Shaping a nanobody against a Gilliamella antiterminator Q family protein

This site poses a problem of charge: how does a binder meet a row of acidic side chains on a helix while also covering the greasy surface beside it? The target is an antiterminator Q family protein from Gilliamella, possibly a single domain of it, and the binder is a 113-residue nanobody. All structures and binding effects here are computed, not measured.

Target: MIETKVLLKMWSNSIIASGLPNASRPTIYNAPIANRQYLLDEEVERIERAMTDLFNDSPERHSLVKSAYIHKKSCSSIAKIVNCRTDKITLMLSEAEFFIRGRVIDYFKNR

Starting nanobody: DVQLQASGGGSVQAGGSLRLSCVASQNVSSFARLGWYRQVPGSQRERVALIKGGSITYAGSVEGRFTISRDNAKNSIYLQMNNLKPEDSAVYYCRASSYPEYWGQGTQVTVSS

The two are predicted to dock like this:
Amino acid sequence: MIETKVLLKMWSNSIIASGLPNASRPTIYNAPIANRQYLLDEEVERIERAMTDLFNDSPERHSLVKSAYIHKKSCSSIAKIVNCRTDKITLMLSEAEFFIRGRVIDYFKNR
Amino acid sequence: DVQLQASGGGSVQAGGSLRLSCVASQNVSSFARLGWYRQVPGSQRERVALIKGGSITYAGSVEGRFTISRDNAKNSIYLQMNNLKPEDSAVYYCRASSYPEYWGQGTQVTVSS
Repeated sequence: MIETKVLLKMWSNSIIASGLPNASRPTIYNAPIANRQYLLDEEVERIERAMTDLFNDSPERHSLVKSAYIHKKSCSSIAKIVNCRTDKITLMLSEAEFFIRGRVIDYFKNR
Repeated sequence: DVQLQASGGGSVQAGGSLRLSCVASQNVSSFARLGWYRQVPGSQRERVALIKGGSITYAGSVEGRFTISRDNAKNSIYLQMNNLKPEDSAVYYCRASSYPEYWGQGTQVTVSS
């Protein structure tokens, strides 16, 4: 399985691309996921299910993943906003990424 | 928070038609992905139709028979289902997502032979 950070960046890129006018993307790729820029529709939906699980487990860690990947904020920027140390934000984000990895690894392992 | 209200389900004979509606509590134009999904008991939900950006895709089993559309003025999406078959019987759910995703409560479609 590719790194979770890369997977989440592809997820964010795929959401942005879906909102663009004339944004036709192939719905079927034969290429390995590491060679693609975007996720397939079912891959996006799988990650969003994992994000829902994260919200139910920890709304705070879910909010960090949204800030980092959807809103593209750095850990230092997030730390300033919530008034805490950057290394605390980095650790919490890593925990959230590990949670997501555990939810999706069976699906993405052979992709 | 966004709420989706699905309606239009019912019982129909094979070959018949139904039109499903899903009304959103905010503009459907704000969502990157709008779709209809269906589920029979004991199975996972399957995507039936999806609007994303300027494109529409359908599951192969419904292509040519089902049409998804949206009406931004009414904050609604629709699924026109023609030439219905018994295997189309399921609970149909609408979905709207730019993340997070939102689901309607479902509407039952029953097609008898």

Numbering runs sequentially along each chain, not by an antibody scheme. At the start, binder R33 and K52 form salt bridges with target D41, framework R47 with target E42 and E45, and R95 with target E48. Binder Y99 rests against target W11, I15 and E48. Every mutation is made in the binder, on the running best, which is initially this design.

Problem. Say whether G53D, Y99W and E101H together should hurt or help binding.

Solution. They are predicted to hurt greatly, leaving no reliable pose. Binder G53 in CDR2 has a backbone hydrogen bond to target S18, and CDR3's Y99 covers a hydrophobic patch. Added bulk could disturb either, outweighing any relief from removing the binder's E101 charge near target E48.

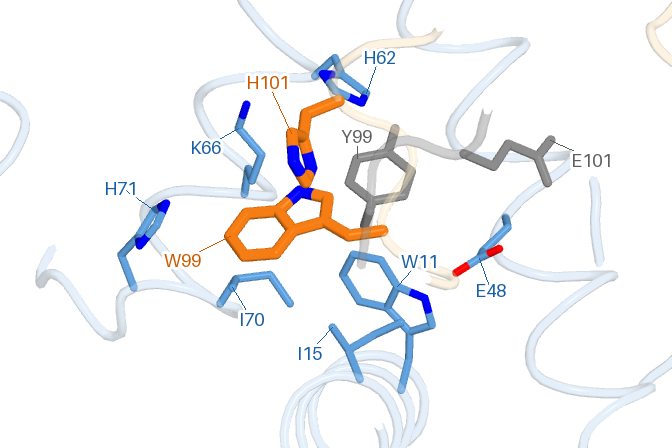
Y99W and E101H near target W11, I15 and E48, with old side chains gray, new ones orange and target residues blue. Throughout, dashed lines are the polar contacts of just the one model drawn; only those that persist from model to model count as bonds in the text.

Problem. Give a predicted verdict on A32L, R95N and E101R: tighter, looser or the same?

Solution. Much looser, and the model cannot place the binder confidently. Neutral asparagine cannot replace the salt bridge from CDR3's R95 to target E48, though the other mutations may share the blame.

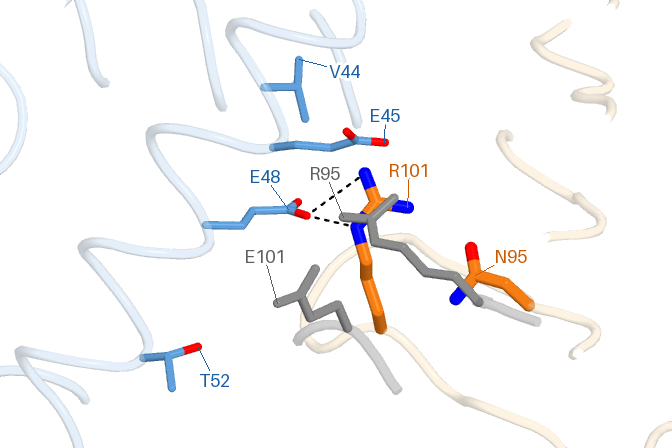
E101R and R95N near target E45, E48 and T52.

Problem. Should the L50E, G53V, S55D variant bind worse than the running best?

Solution. Yes, far worse by prediction, with no settled pose. Binder L50 lies against target D41, so glutamate there may be repelled. Valine may also strain CDR2 at G53, while binder S55 has no steady contact to lose.

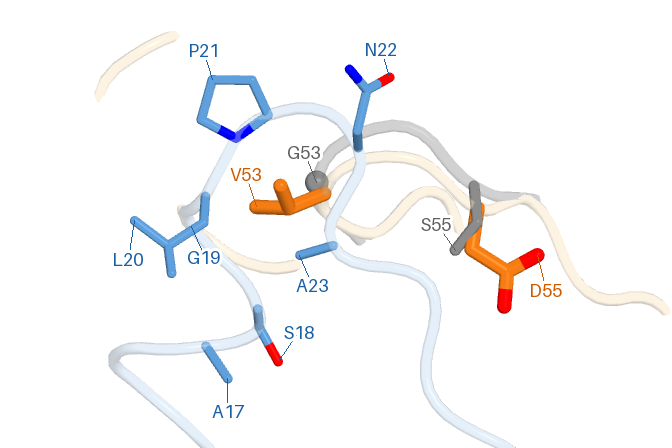
G53V and S55D overlaid on the earlier pose, near target S18 and L20.

Problem. Might R33N be expected to bind more poorly?

Solution. Yes, much poorer binding is expected, and the pose becomes uncertain. R33 in CDR1 pairs with target D41, hydrogen-bonds to S18 and leans on V44. Asparagine presumably lacks both the charge and the reach.

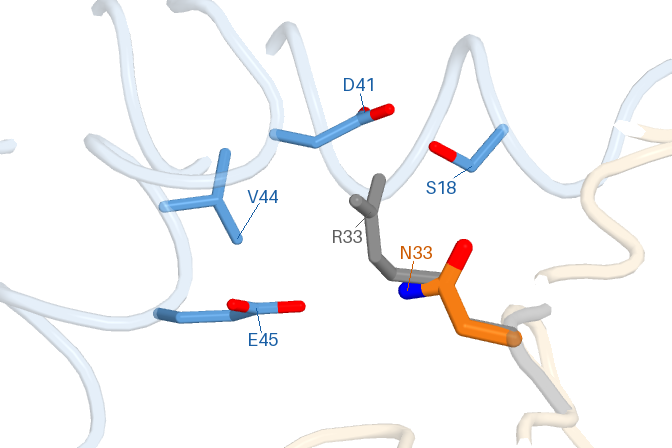
R33N overlaid on the earlier pose, near target S18, D41 and V44.

Problem. If G53A, G54N and R95E were the only differences, would predicted binding remain the same?

Solution. No, it would fall sharply, without a dependable pose. R95E turns attraction to target E48 into likely repulsion. CDR2 also loses two flexible glycines, so the causes cannot be separated.

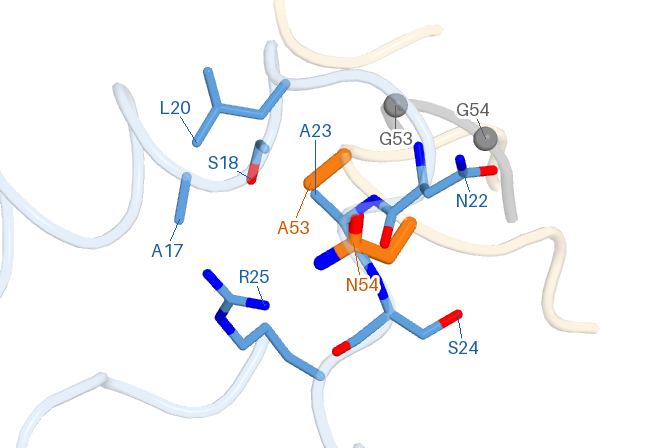
G53A and G54N overlaid on the earlier pose, near target S18 and L20.

Problem. Say whether K52H should hurt or help.

Solution. It is predicted to hurt badly, with no convincing placement. K52 in CDR2 lies along target S18 and bridges to D41. Histidine, shorter and mostly neutral, probably cannot sustain that bridge.

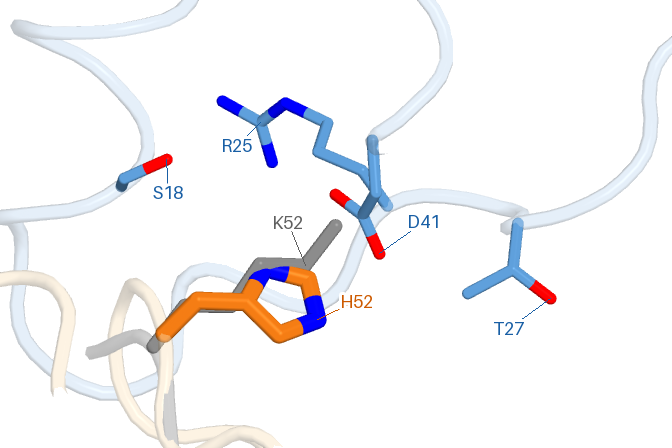
K52H overlaid on the earlier pose, near target S18 and D41.

Problem. Is the K52R, G53S, Y99R variant predicted to be tighter, looser or the same?

Solution. Far looser, and its pose is unresolved. Binder position 52 keeps its charge, but G53 gains a side chain and Y99 surrenders the ring that covers target W11 and I15. Either loss could matter.

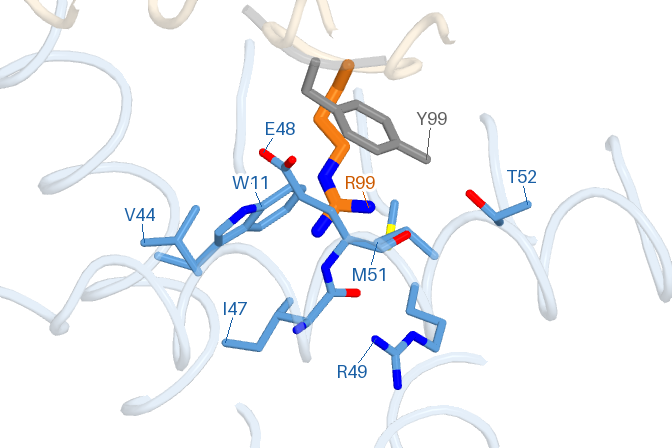
Y99R overlaid on the earlier pose, near target W11 and E48.

Problem. Should the K52R, G54E, P100Q variant bind worse than the running best?

Solution. No, it should bind far better, and it becomes the running best. Binder R52 keeps the bridge to target D41, while E54 only grazes target S18. In CDR3, where P100 had no steady contact, Q100 settles against target T52 and F55 and hydrogen-bonds to H62. Binder Y99 now reaches target I70, and binder E101 meets target R49 and is no longer close to E48. The wider CDR3 footprint is a plausible cause, but no mutation is isolated.

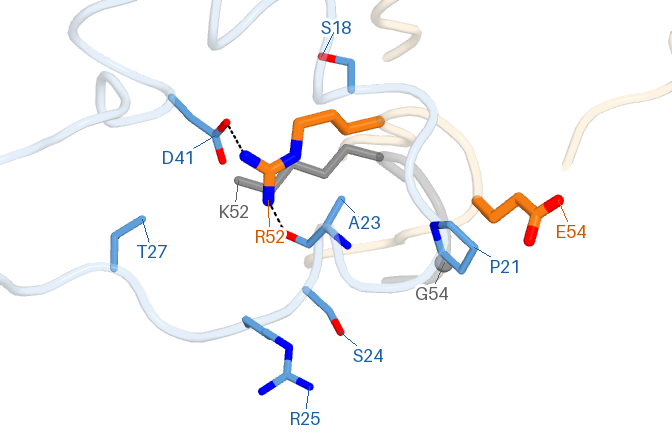
K52R and G54E near target S18, R25 and D41.

Problem. Might R95H be expected to bind more poorly?

Solution. Yes, much poorer binding is expected. The salt bridge to target E48 disappears and histidine finds no steady partner, suggesting that this position needs a long, positive side chain.

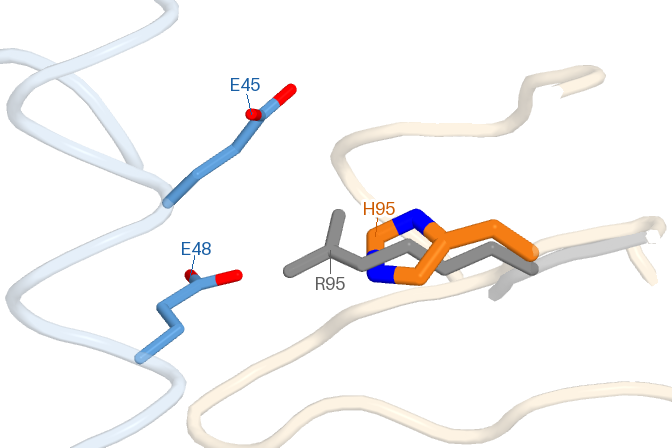
R95H near target E45 and E48.

Problem. With only E54F, S55W and S97Q changed, would predicted binding remain the same?

Solution. No, it would drop steeply, leaving no trustworthy pose. Two large rings enter CDR2 positions that scarcely engage the target, and glutamine may be too long to preserve binder S97's hydrogen bond to target E48.

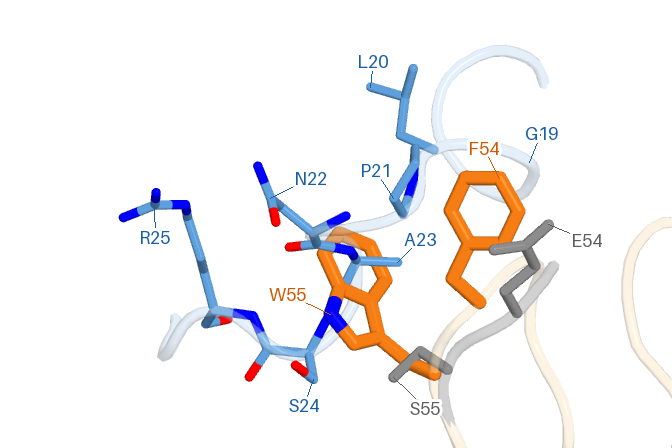
E54F and S55W overlaid on the earlier pose, near target L20 and R25.

Problem. Say whether E101A should hurt or help.

Solution. It is predicted to hurt. Alanine keeps the backbone hydrogen bond to target T52 but loses the packing against target R49 and T52, and binder Y99's backbone bond to target H62 goes too. An acid probably suits the positive R49.

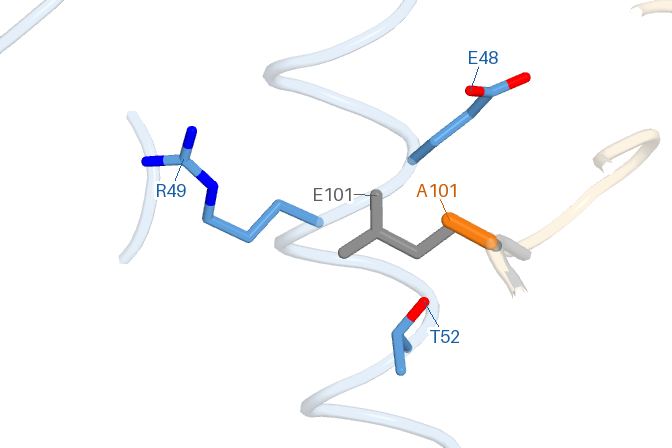
E101A near target E48, R49 and T52.

Problem. Give a predicted verdict on R52L: tighter, looser or the same?

Solution. Much looser, with no firm pose. Leucine cannot form a salt bridge to target D41. As with histidine, the missing charge is the likely reason.

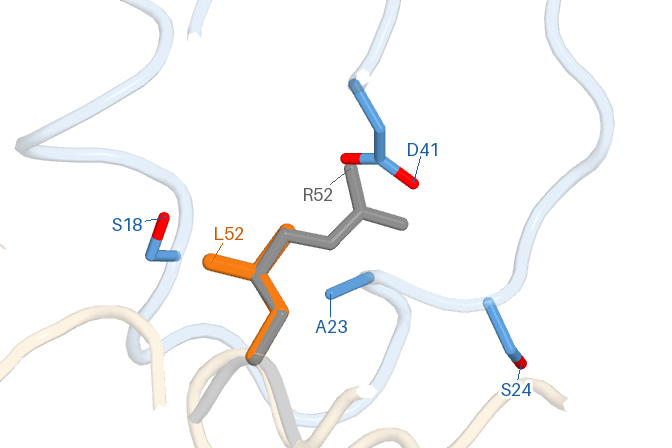
R52L overlaid on the earlier pose, near target S18 and D41.

Problem. Should the S98A, Q100L, E101A variant bind worse than the running best?

Solution. Yes, it should bind worse. Binder A98 stays as peripheral as serine. L100 sits against target T52, F55 and H62 but loses the hydrogen bond, while binder R33 gains one to the backbone of target D41. E101A alone is already unfavorable, so the other mutations are hard to judge.

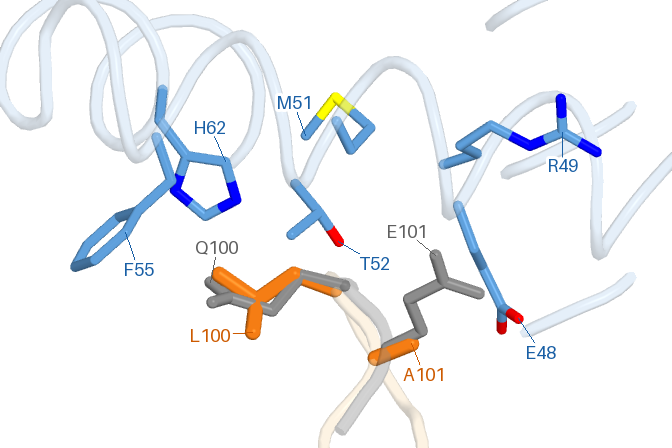
Q100L and E101A near target R49, T52, F55 and H62.

Problem. Might the A32D, R33K, L50Y variant be expected to bind more poorly?

Solution. Yes, far poorer binding is expected, and no clear pose emerges. Lysine keeps R33's charge but not its broad guanidinium group. Aspartate adds an acid beside target I15 and S18, and tyrosine may crowd target D41. Any could be responsible.

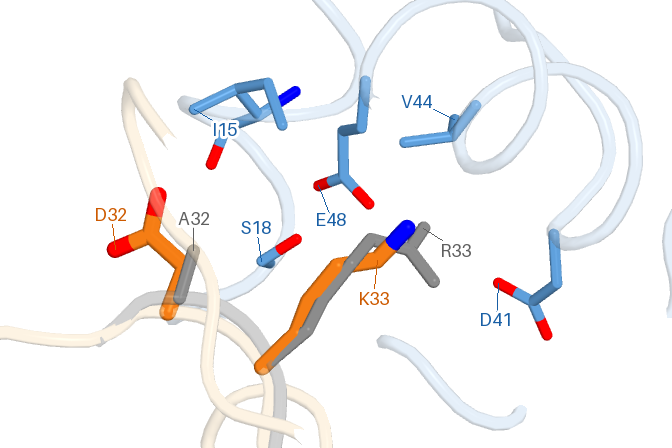
R33K and A32D overlaid on the earlier pose, near target I15, S18 and D41.

Problem. If S98L were the only difference, would predicted binding remain the same?

Solution. No, it would increase, and this variant becomes the running best. In CDR3, serine brushes target W11, I15 and E48, whereas leucine brushes only I15. Binder Y99 also loses its backbone bond to target H62. These contacts do not explain the gain.

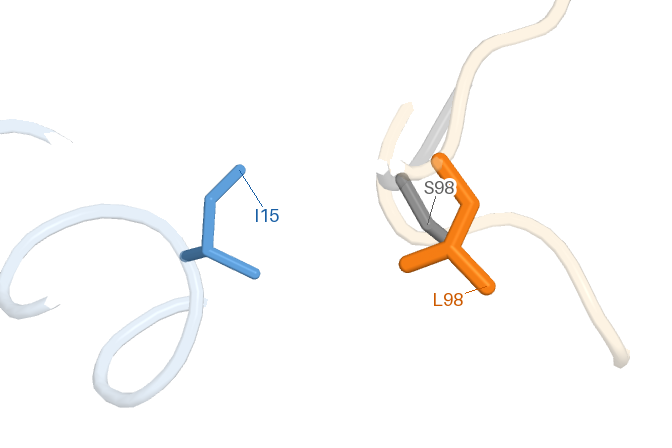
S98L near target I15.

Problem. Say whether T57N should hurt or help.

Solution. Neither: predicted binding is about the same, and T57 is retained. Both small polar residues only skim target D41 from CDR2, so little appears to be at stake.

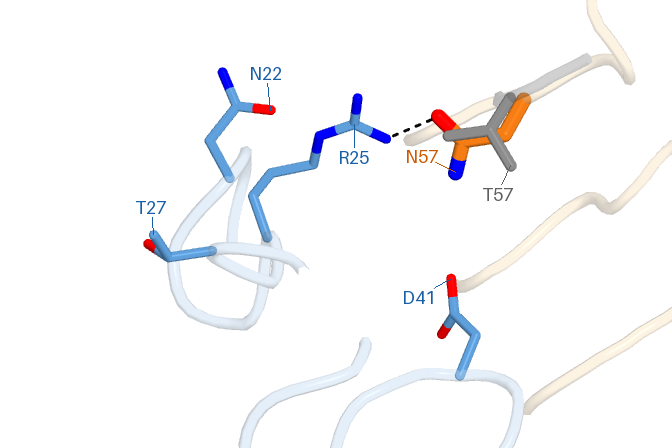
T57N near target R25 and D41.

Problem. Is the R33N, R52D, R95H variant predicted to be tighter, looser or the same?

Solution. Far looser, with no credible pose. In the running best, these arginines bridge to target D41, E45 and E48. All three charges go, and binder D52 would probably repel target D41.

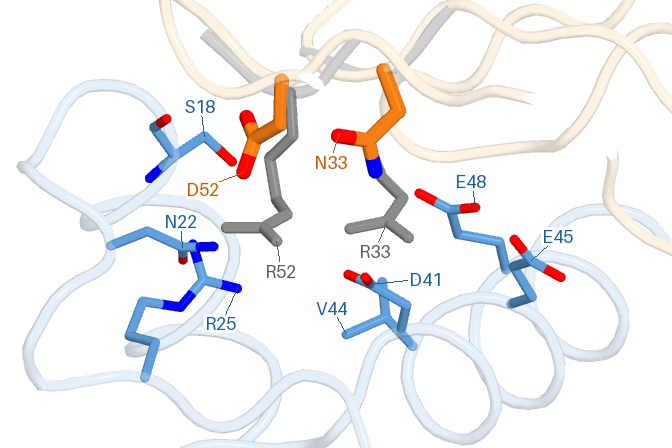
R33N and R52D overlaid on the earlier pose, near target D41, E45 and E48.

Problem. Should L98W bind worse than the running best?

Solution. Yes, it should bind worse, even though tryptophan presses more fully against target I15 and binder Q100 gains contact with target M51. The contacts do not account for the loss; the ring may simply be too bulky for the loop.

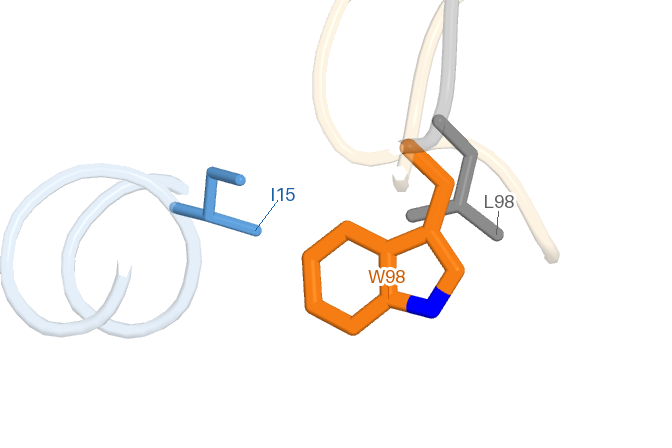
L98W near target I15.

The best design overall carries K52R, G54E, S98L and P100Q. It is predicted to bind far better than the start, with a confidently modelled interface.

Final nanobody: DVQLQASGGGSVQAGGSLRLSCVASQNVSSFARLGWYRQVPGSQRERVALIRGESITYAGSVEGRFTISRDNAKNSIYLQMNNLKPEDSAVYYCRASLYQEYWGQGTQVTVSS

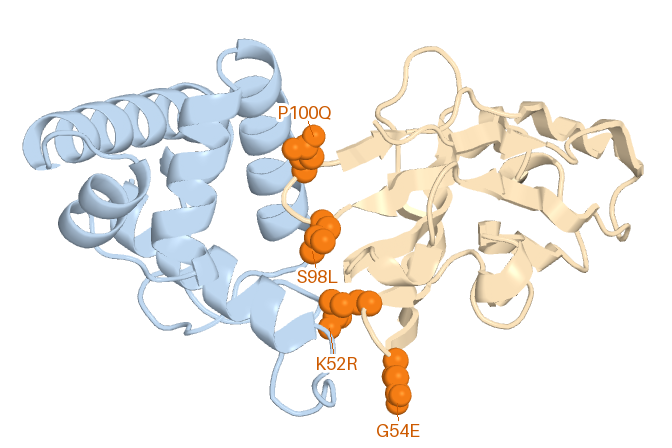
The final complex, with the target pale blue, the binder pale orange and side chains that differ from the start as orange spheres.

The predictions favor long, positive side chains facing target D41, E42, E45 and E48. Binder R33, R52 and R95 supply them, and neutral replacements at each fare very badly. Framework R47 and Y37 also engage these acids, though neither is varied, and binder L50 and S97 add packing and a hydrogen bond.

Beyond the acids, the favored CDR3 has medium-sized leucine at 98, tyrosine at 99 against target W11, I15, K66 and I70, glutamine at 100 for target T52, F55 and H62, and glutamate at 101 pairing with target R49. The predictions argue against stripping those charges, putting tryptophan at binder position 98, or facing the target's acids with more acids. Binder G53 and Y99 are safest kept, although the evidence for them comes only from combined mutations.